Engineer: The target is heat shock protein HslJ from Erwiniaceae.

Target sequence: MKRTLAVLTAAMVLGGCSSAAQHDAQASLANRNFVLTTVDGQSISAPQGMKPGINFSDEMRVTGVMCNRFFGQGTLKDNVLSVPQMASTRMMCSDPKLNQWEMAIGKMLTAGATVKLEQNTLTLTGAGHSLVYRAQ

Starting nanobody, numbered sequentially along the chain: DVQLVESGGGLVQAGGSLGLSCAASGTTSNIFLAGWYRQAPGKQREMVATSDDDGNTLYADSAKGRFTISRDNAKNTVYLQMNSLKPEDTAVYYCNYVKDRPGRGFAKYWGQGTQVTVSS

Computed backbone of the complex, before any changes:
């Protein structure tokens, strides 16, 4: 009488990598404070007493500061961070560089910025700008 | 909704001091930012100071070293102590709250404004 063949069941890894990677990217950003270090390839020195930066909640609520505080509900999808209804405080910025950086982050986040996170280095790229942050 | 009522404005001579307060009532949970803005005639409204829910403050350069924002969360009140006032500080001062509404984004609330006039 024939022996019953043991069928090796190969576990199929079904496509879900983009959803799992997206969740991992959000978790890697969440509850970390990122301090701005580079704008468009140029290292910056924070103006007197200023720490331009960005941070994220577990639900991708984005908050940060350049000259003004900015804040909004973000969405991270396919490594693109979007904050289409981003708001900010409204003060006169005496430092022209802070005005430029504020315009850059505003354009990037409303249009969508590509996110690259390598351990402690966060890079945002979009709308013709590149911003590099370091985790604290 | 949140309702905001400013008080403490008035006329003061240059070099003097004023304290502003803003009492909030209504649904005052989840206040992310509390702040003060001002608008001089013919100018846009601008931020003077903000305080977030962790107590971190941000000041306009024109206010640094002279103005102090503080919050009393138990009383739902935000204060602005203004010292060493200058004629350039003459404006209508507005209280602002930014409320975090989970799942619905941020909402902004404004008071009616209080006039501050600094004479030379």
């Amino acid at each position: 009488m024939k022996r019953t063949l043991a069928v090796l069941t190969a576990a199929m890894v079904l496509g879900g990598c983009s959803s799992a990677a997206q969740h991992d990217a959000q978790a890697s950003l969440a509850n970390r404070n990122f301090v701005l270090t580079t704008v468009d390839g140029q290292s910056i020195s924070a103006p007197q007493g200023m720490k331009p930066g960005i941070n994220f909640s577990d639900e991708m609520r984005v908050t940060g500061v350049m000259c003004n505080r900015f804040f909004g509900q973000g969405t991270l999808k396919d490594n693109v961070l979007s904050v289409p209804q981003m708001a900010s405080t409204r003060m006169m910025c005496s430092d022209p560089k802070l005005n430029q950086w504020e315009m850059a982050i505003g354009k990037m986040l409303t249009a969508g910025a590509t996110v690259k996170l390598e351990q402690n280095t966060l890079t945002l790229t979009g709308a013709g700008h590149s911003l590099v942050y370091r985790a604290q | 909704d949140v309702q905001l009522v400013e008080s403490g404005g008035g006329l003061v001579q240059a070099g003097g001091s004023l304290g502003l307060s803003c009492a909030a009532s209504g649904t005052t949970s989840n206040i992310f930012l509390a702040g003060w803005y001002r608008q001089a005639p013919g100018k846009q409204r601008e931020m003077v100071a903000t305080s977030d829910d962790d107590g971190n403050t941000l000041y306009a350069d024109s206010a640094k070293g002279r103005f102090t924002i503080s919050r009393d969360n138990a009383k739902n009140t935000v204060y602005l102590q203004m010292n060493s006032l200058k004629p350039e500080d003459t404006a209508v001062y507005y209280c602002n709250y930014v409320k975090d509404r989970p799942g619905r984004g941020f909402a902004k609330y404004w008071g009616q404004g209080t006039q501050v006039t600094v004479s030379s």

Analyst: The structures and binding outcomes here are all predictions, with no measurements behind them.

Engineer: What happens if the binder's phenylalanine 32, in CDR1, goes to tyrosine?

Analyst: That mutation is predicted to be damaging. Phe32 rests against the target's Thr63 and Phe71, while the mutant has no reliable bound arrangement. Tyrosine adds only a hydroxyl, so this spot may lack the room or a hydrogen-bond partner for it. The starting design remains our reference, the best so far.

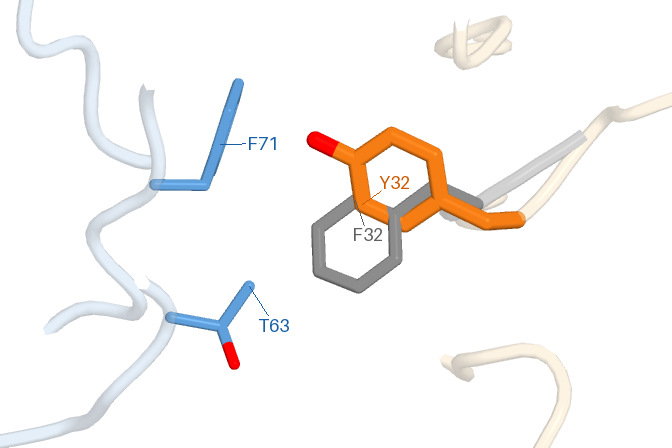
Phenylalanine 32 to tyrosine beside target Thr63 and Phe71, with the old side chain gray, the new one orange and target residues blue. Dashes in these pictures mark polar contacts in a single prediction; the text goes by what most predictions agree on, which may be fewer bonds.

Engineer: How about leucine 58 to methionine in CDR2, with arginine 101 to phenylalanine in CDR3?

Analyst: The pair is predicted to be damaging. Leu58 nestles among the target's Val65, Asn68, Arg69 and Met91, whereas Arg101 only grazes target Arg61. The mutant cannot be placed with confidence. Replacing the well-packed leucine with a longer, more flexible chain is the likelier cause, but the two mutations are not separated.

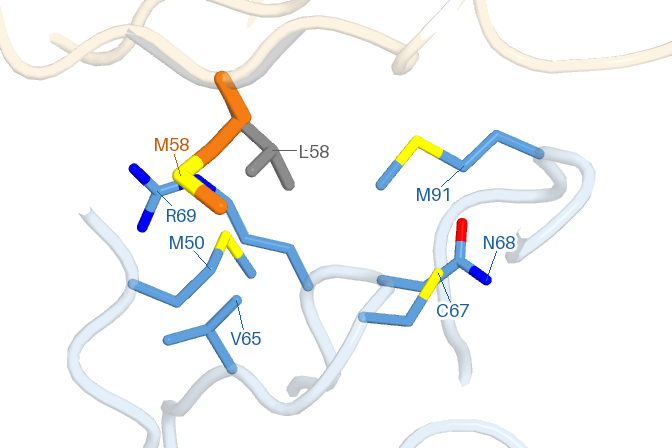
Leucine 58 to methionine, with target Met50, Val65, Cys67, Asn68, Arg69 and Met91.

Engineer: And leucine 58 to asparagine on its own?

Analyst: This too is predicted to be damaging, and no dependable complex emerges. Asparagine is close to leucine in size but polar. Its amide probably makes a poor substitute against the target's greasy Val65 and Met91.

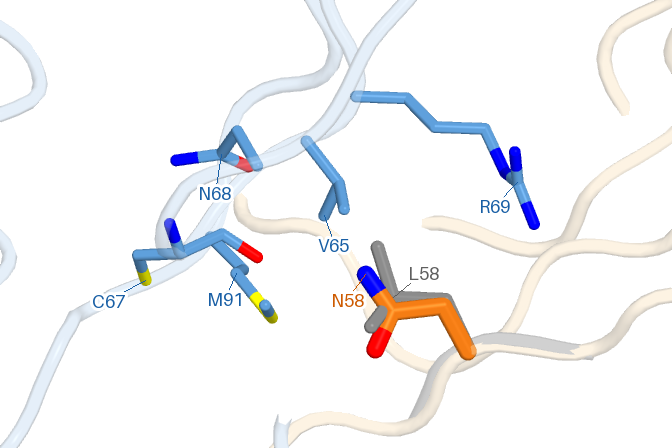
Leucine 58 to asparagine, with target Val65, Cys67, Asn68, Arg69 and Met91.

Engineer: What about asparagine 56 to glutamine in CDR2, plus arginine 101 to tyrosine?

Analyst: Together they are predicted to be advantageous, and this mutant becomes the reference. The direct contacts explain little: position 56 only brushes target Arg69 before and after, and Tyr101 has no lasting partner. Elsewhere, binder Asp53 gains a salt bridge to target Arg61, while binder Tyr37 loses its packing against target Thr89. Removing a positive charge near Arg61 may help, though neither mutation can take the credit alone.

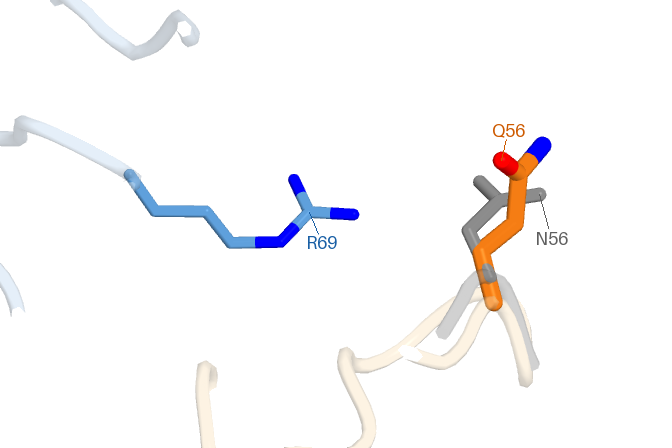
Asparagine 56 to glutamine, with target Arg69.

Engineer: Suppose we change leucine 33 to glycine in CDR1 and threonine 50 to tyrosine in CDR2.

Analyst: That is predicted to be severely damaging. Leu33 lies against the target's Arg69 and Phe71, and Thr50 just reaches target Thr89. The mutant has no trustworthy binding geometry. Glycine removes a hydrophobic side chain and tyrosine adds bulk where space may be short, so either could be responsible.

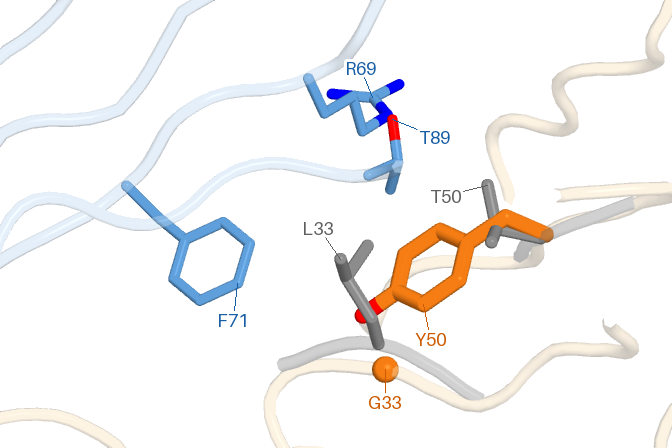
Leucine 33 to glycine and threonine 50 to tyrosine, with target Arg69, Phe71 and Thr89.

Engineer: How does aspartate 52 to tyrosine in CDR2 fare alongside proline 102 to arginine in CDR3?

Analyst: The prediction is that they are highly damaging. Asp52 packs against target Arg69 and forms a salt bridge with it, while Pro102 skims target Glu59. The mutant's placement is uncertain, but tyrosine cannot supply the negative charge for that bridge. This is a plausible cause, although losing proline's rigidity could also matter.

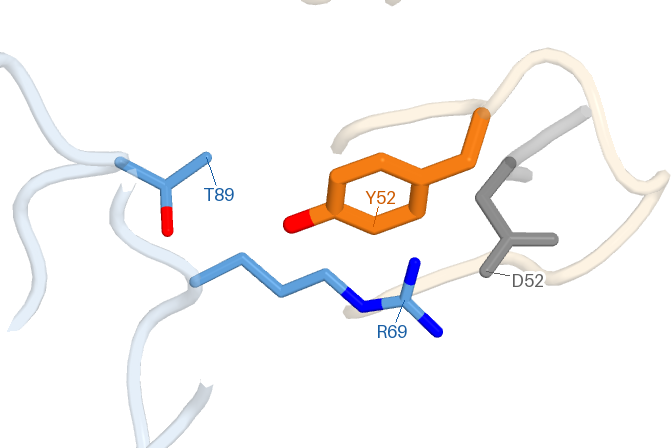
Aspartate 52 to tyrosine, with target Arg69 and Thr89.

Engineer: What does glycine 105 to proline do in CDR3?

Analyst: It is predicted to be advantageous, so it joins the reference. Glycine hardly reaches target Gln73, whereas proline packs against both Gln73 and Arg61. The binder's Asp100 now also leans on Arg61, its Tyr101 makes a backbone hydrogen bond to that arginine, and its Phe106 meets target Thr63. The salt bridge from binder Asp53 is lost. Proline adds nonpolar surface and may hold the loop in a shape that suits the target.

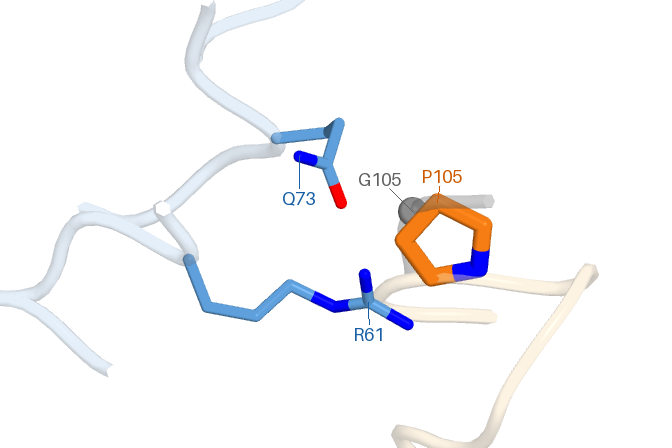
Glycine 105 to proline, with target Arg61 and Gln73.

Engineer: In the same loop, what about aspartate 100 to tyrosine?

Analyst: This mutation is predicted to be advantageous and is carried forward. Tyrosine gives up the salt bridge to target Arg61 but still lies against that residue. Binder Leu58 regains packing with target Arg69, and binder Pro105 shifts from the target's Arg61 and Gln73 to its Gln85. The backbone hydrogen bond from binder Tyr101 disappears. Aromatic rings can pack well against arginine, which may outweigh the lost charge pair.

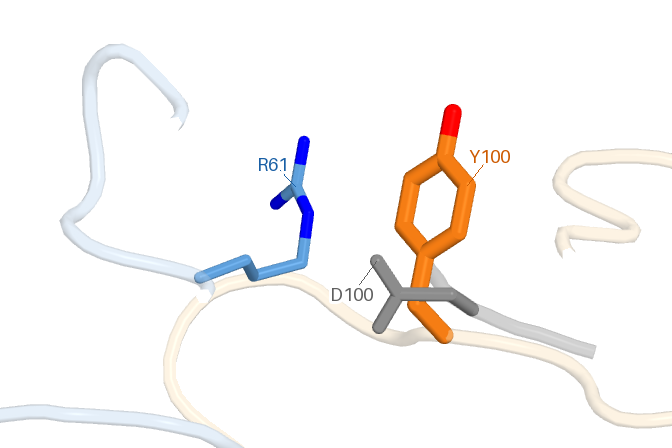
Aspartate 100 to tyrosine, with target Arg61.

Engineer: Take leucine 58 to tyrosine together with tyrosine 101 to asparagine.

Analyst: That mutant is predicted to be strongly damaging. In the reference, Leu58 fits against the target's Asn68, Arg69 and Met91, while Tyr101 has only a glancing contact with target Gln73. No convincing complex remains. Crowding at position 58 seems likely, but a contribution from position 101 cannot be excluded.

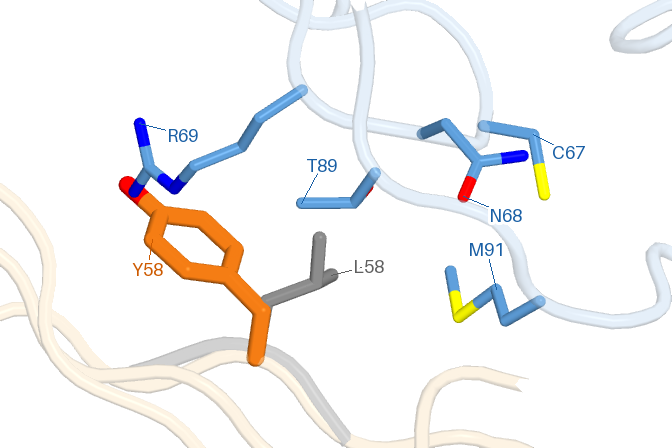
Leucine 58 to tyrosine, with target Cys67, Asn68, Arg69, Thr89 and Met91.

Engineer: And leucine 58 to phenylalanine alone?

Analyst: Even alone, it is predicted to be severely damaging. Leucine's fit against target Asn68, Arg69 and Met91 gives way to an uncertain arrangement. Phenylalanine is hydrophobic too, so the site appears to select for size and shape as well, preferring a compact branched chain to a flat ring.

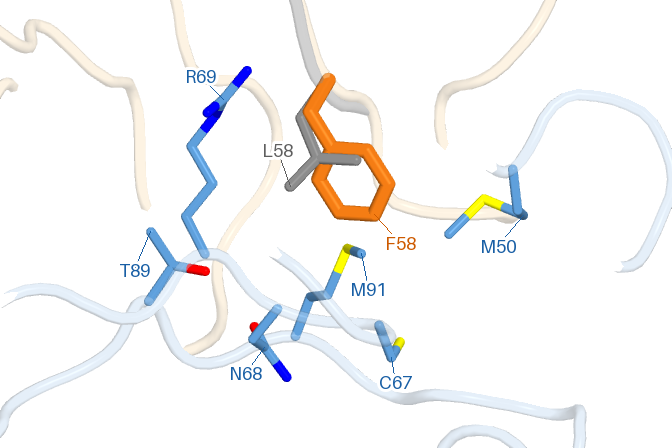
Leucine 58 to phenylalanine, with target Met50, Cys67, Asn68, Arg69, Thr89 and Met91.

Engineer: What of tyrosine 100 to phenylalanine with arginine 104 to lysine, both in CDR3?

Analyst: These are predicted to be advantageous, and both enter the reference. Where Tyr100 packs only against target Arg61, Phe100 also reaches the target's Glu59 and Gln73. Position 104 stays at the fringe of Gln73. Binder Phe32 gains contact with Arg61, binder Asp53 recovers its salt bridge to it, and binder Gly103 makes a backbone hydrogen bond to Gln73. Dropping the hydroxyl may let the ring settle more closely, though the lysine's share is unknown.

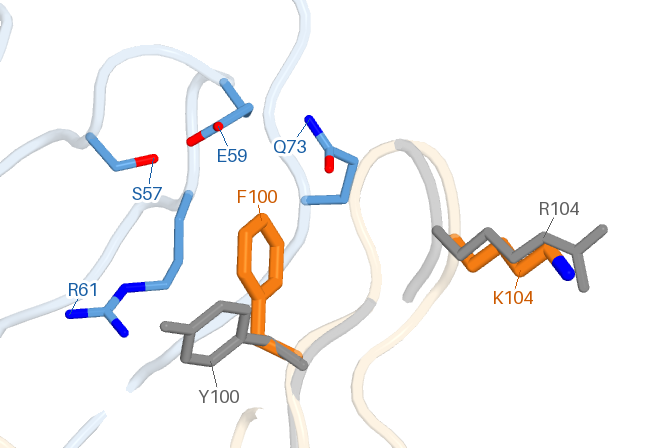
Tyrosine 100 to phenylalanine and arginine 104 to lysine, with target Ser57, Glu59, Arg61 and Gln73.

Engineer: How about phenylalanine 32 to leucine and leucine 58 to lysine?

Analyst: The combination is predicted to be very damaging. Phe32 covers the target's Arg61, Thr63 and Phe71, and Leu58 its Asn68, Arg69 and Met91. The mutant finds no well-defined position. Leucine offers less surface than the ring, and lysine brings positive charge near Arg69, so both patches may suffer.

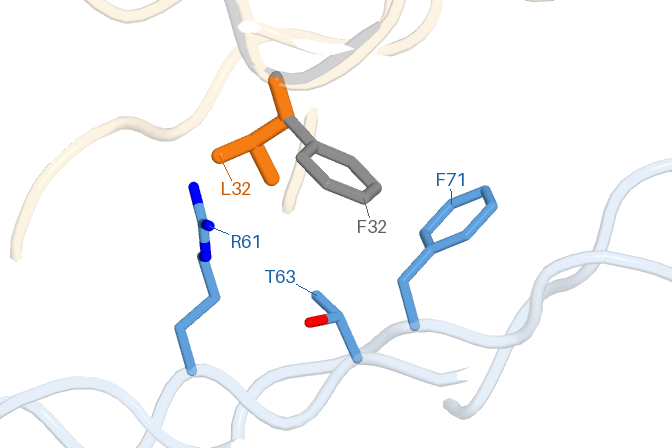
Phenylalanine 32 to leucine, with target Arg61, Thr63 and Phe71.

Engineer: What happens with just aspartate 52 to asparagine?

Analyst: It is predicted to be severely damaging. Asp52 pairs with target Arg69, and with asparagine there is no credible bound structure. Because the shape is nearly preserved while the charge is removed, the salt bridge is probably what matters here.

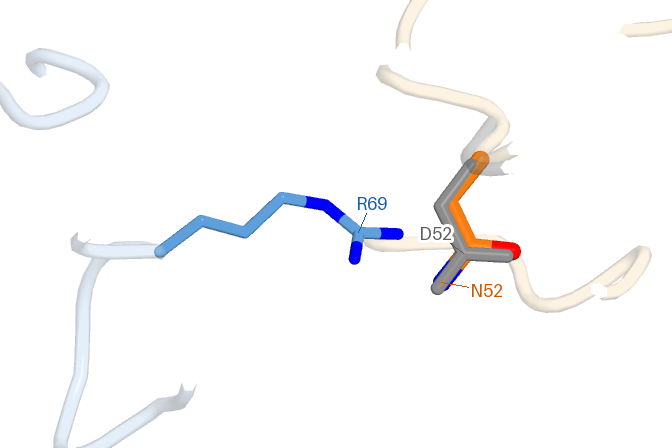
Aspartate 52 to asparagine, with target Arg69.

Engineer: Consider the binder's tyrosine 59 to arginine in CDR2, with lysine 104 to tyrosine.

Analyst: Those mutations are predicted to be highly damaging, leaving the complex poorly defined. Yet Tyr59 only grazes target Met91, and Lys104 scarcely meets target Gln73. The contacts do not explain this result.

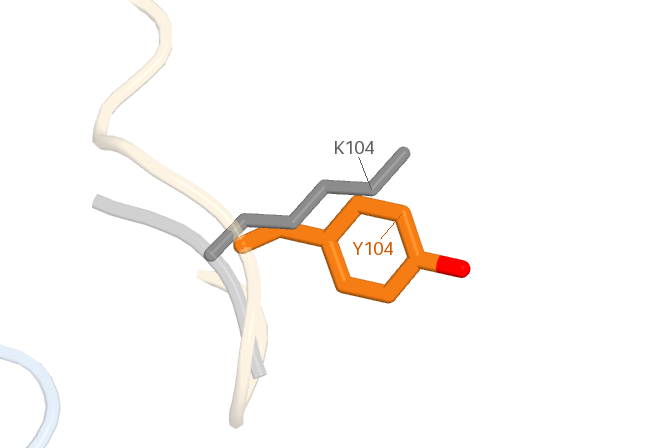
Lysine 104 to tyrosine, with no target residue near enough to be drawn.

Engineer: And threonine 50 to tyrosine combined with leucine 58 to phenylalanine?

Analyst: This is predicted to be strongly damaging, so the reference stands. In it, Thr50 hydrogen-bonds to target Arg69, and Leu58 sits against that arginine and the target's Asn68 and Met91. The mutant cannot be reliably positioned. Two rings may overcrowd the area, but Phe58 alone is already very damaging in an earlier reference, so the cost of Tyr50 is unclear.

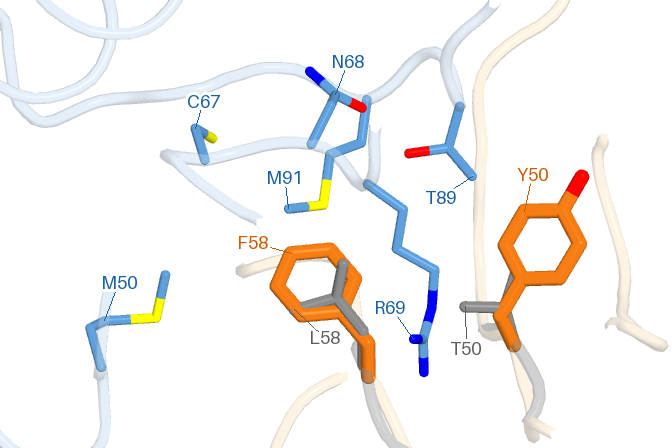
Leucine 58 to phenylalanine and threonine 50 to tyrosine, with target Met50, Cys67, Asn68, Arg69, Thr89 and Met91.

Engineer: Which design comes out best overall?

Analyst: The current reference, which is predicted to be far better than the start and has a confidently modelled interface. It carries asparagine 56 to glutamine, aspartate 100 to phenylalanine, arginine 101 to tyrosine, arginine 104 to lysine and glycine 105 to proline.

Its sequence is: DVQLVESGGGLVQAGGSLGLSCAASGTTSNIFLAGWYRQAPGKQREMVATSDDDGQTLYADSAKGRFTISRDNAKNTVYLQMNSLKPEDTAVYYCNYVKFYPGKPFAKYWGQGTQVTVSS

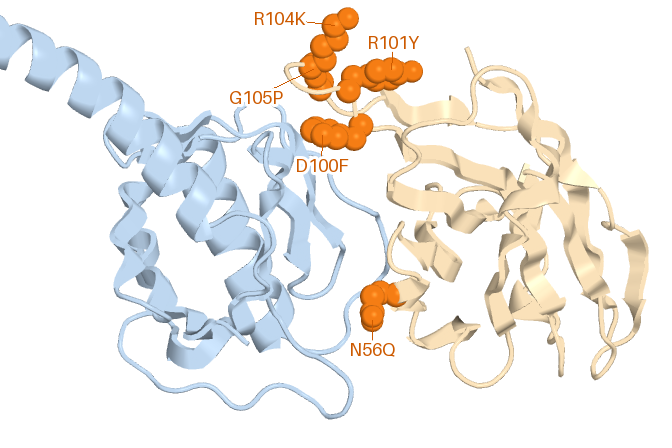
The whole final complex, with the target pale blue, the binder pale orange and side chains that differ from the start as orange spheres.

Engineer: So what does this target want from a binder?

Analyst: The predictions favor a binder built around the target's Arg61, Arg69, Phe71 and Met91. At Arg69, they favor the negative charge of binder Asp52, with Thr50 hydrogen-bonding nearby and Leu58 spanning across to target Met91. The binder's Phe32, Leu33, Val98 and Phe106 give target Phe71 a hydrophobic surround. Its framework Met47 and Ala60 also meet Met91, though neither is varied here.

Near target Arg61, the predictions favor an aromatic ring at binder position 100, proline at 105 and, in the best design, a salt bridge from Asp53. They disfavor neutralizing binder Asp52, adding a hydroxyl to Phe32, or replacing Leu58 with a polar or aromatic side chain. Every mutant that alters position 32, 52 or 58 is predicted to be damaging, while every predicted gain includes a change in CDR3.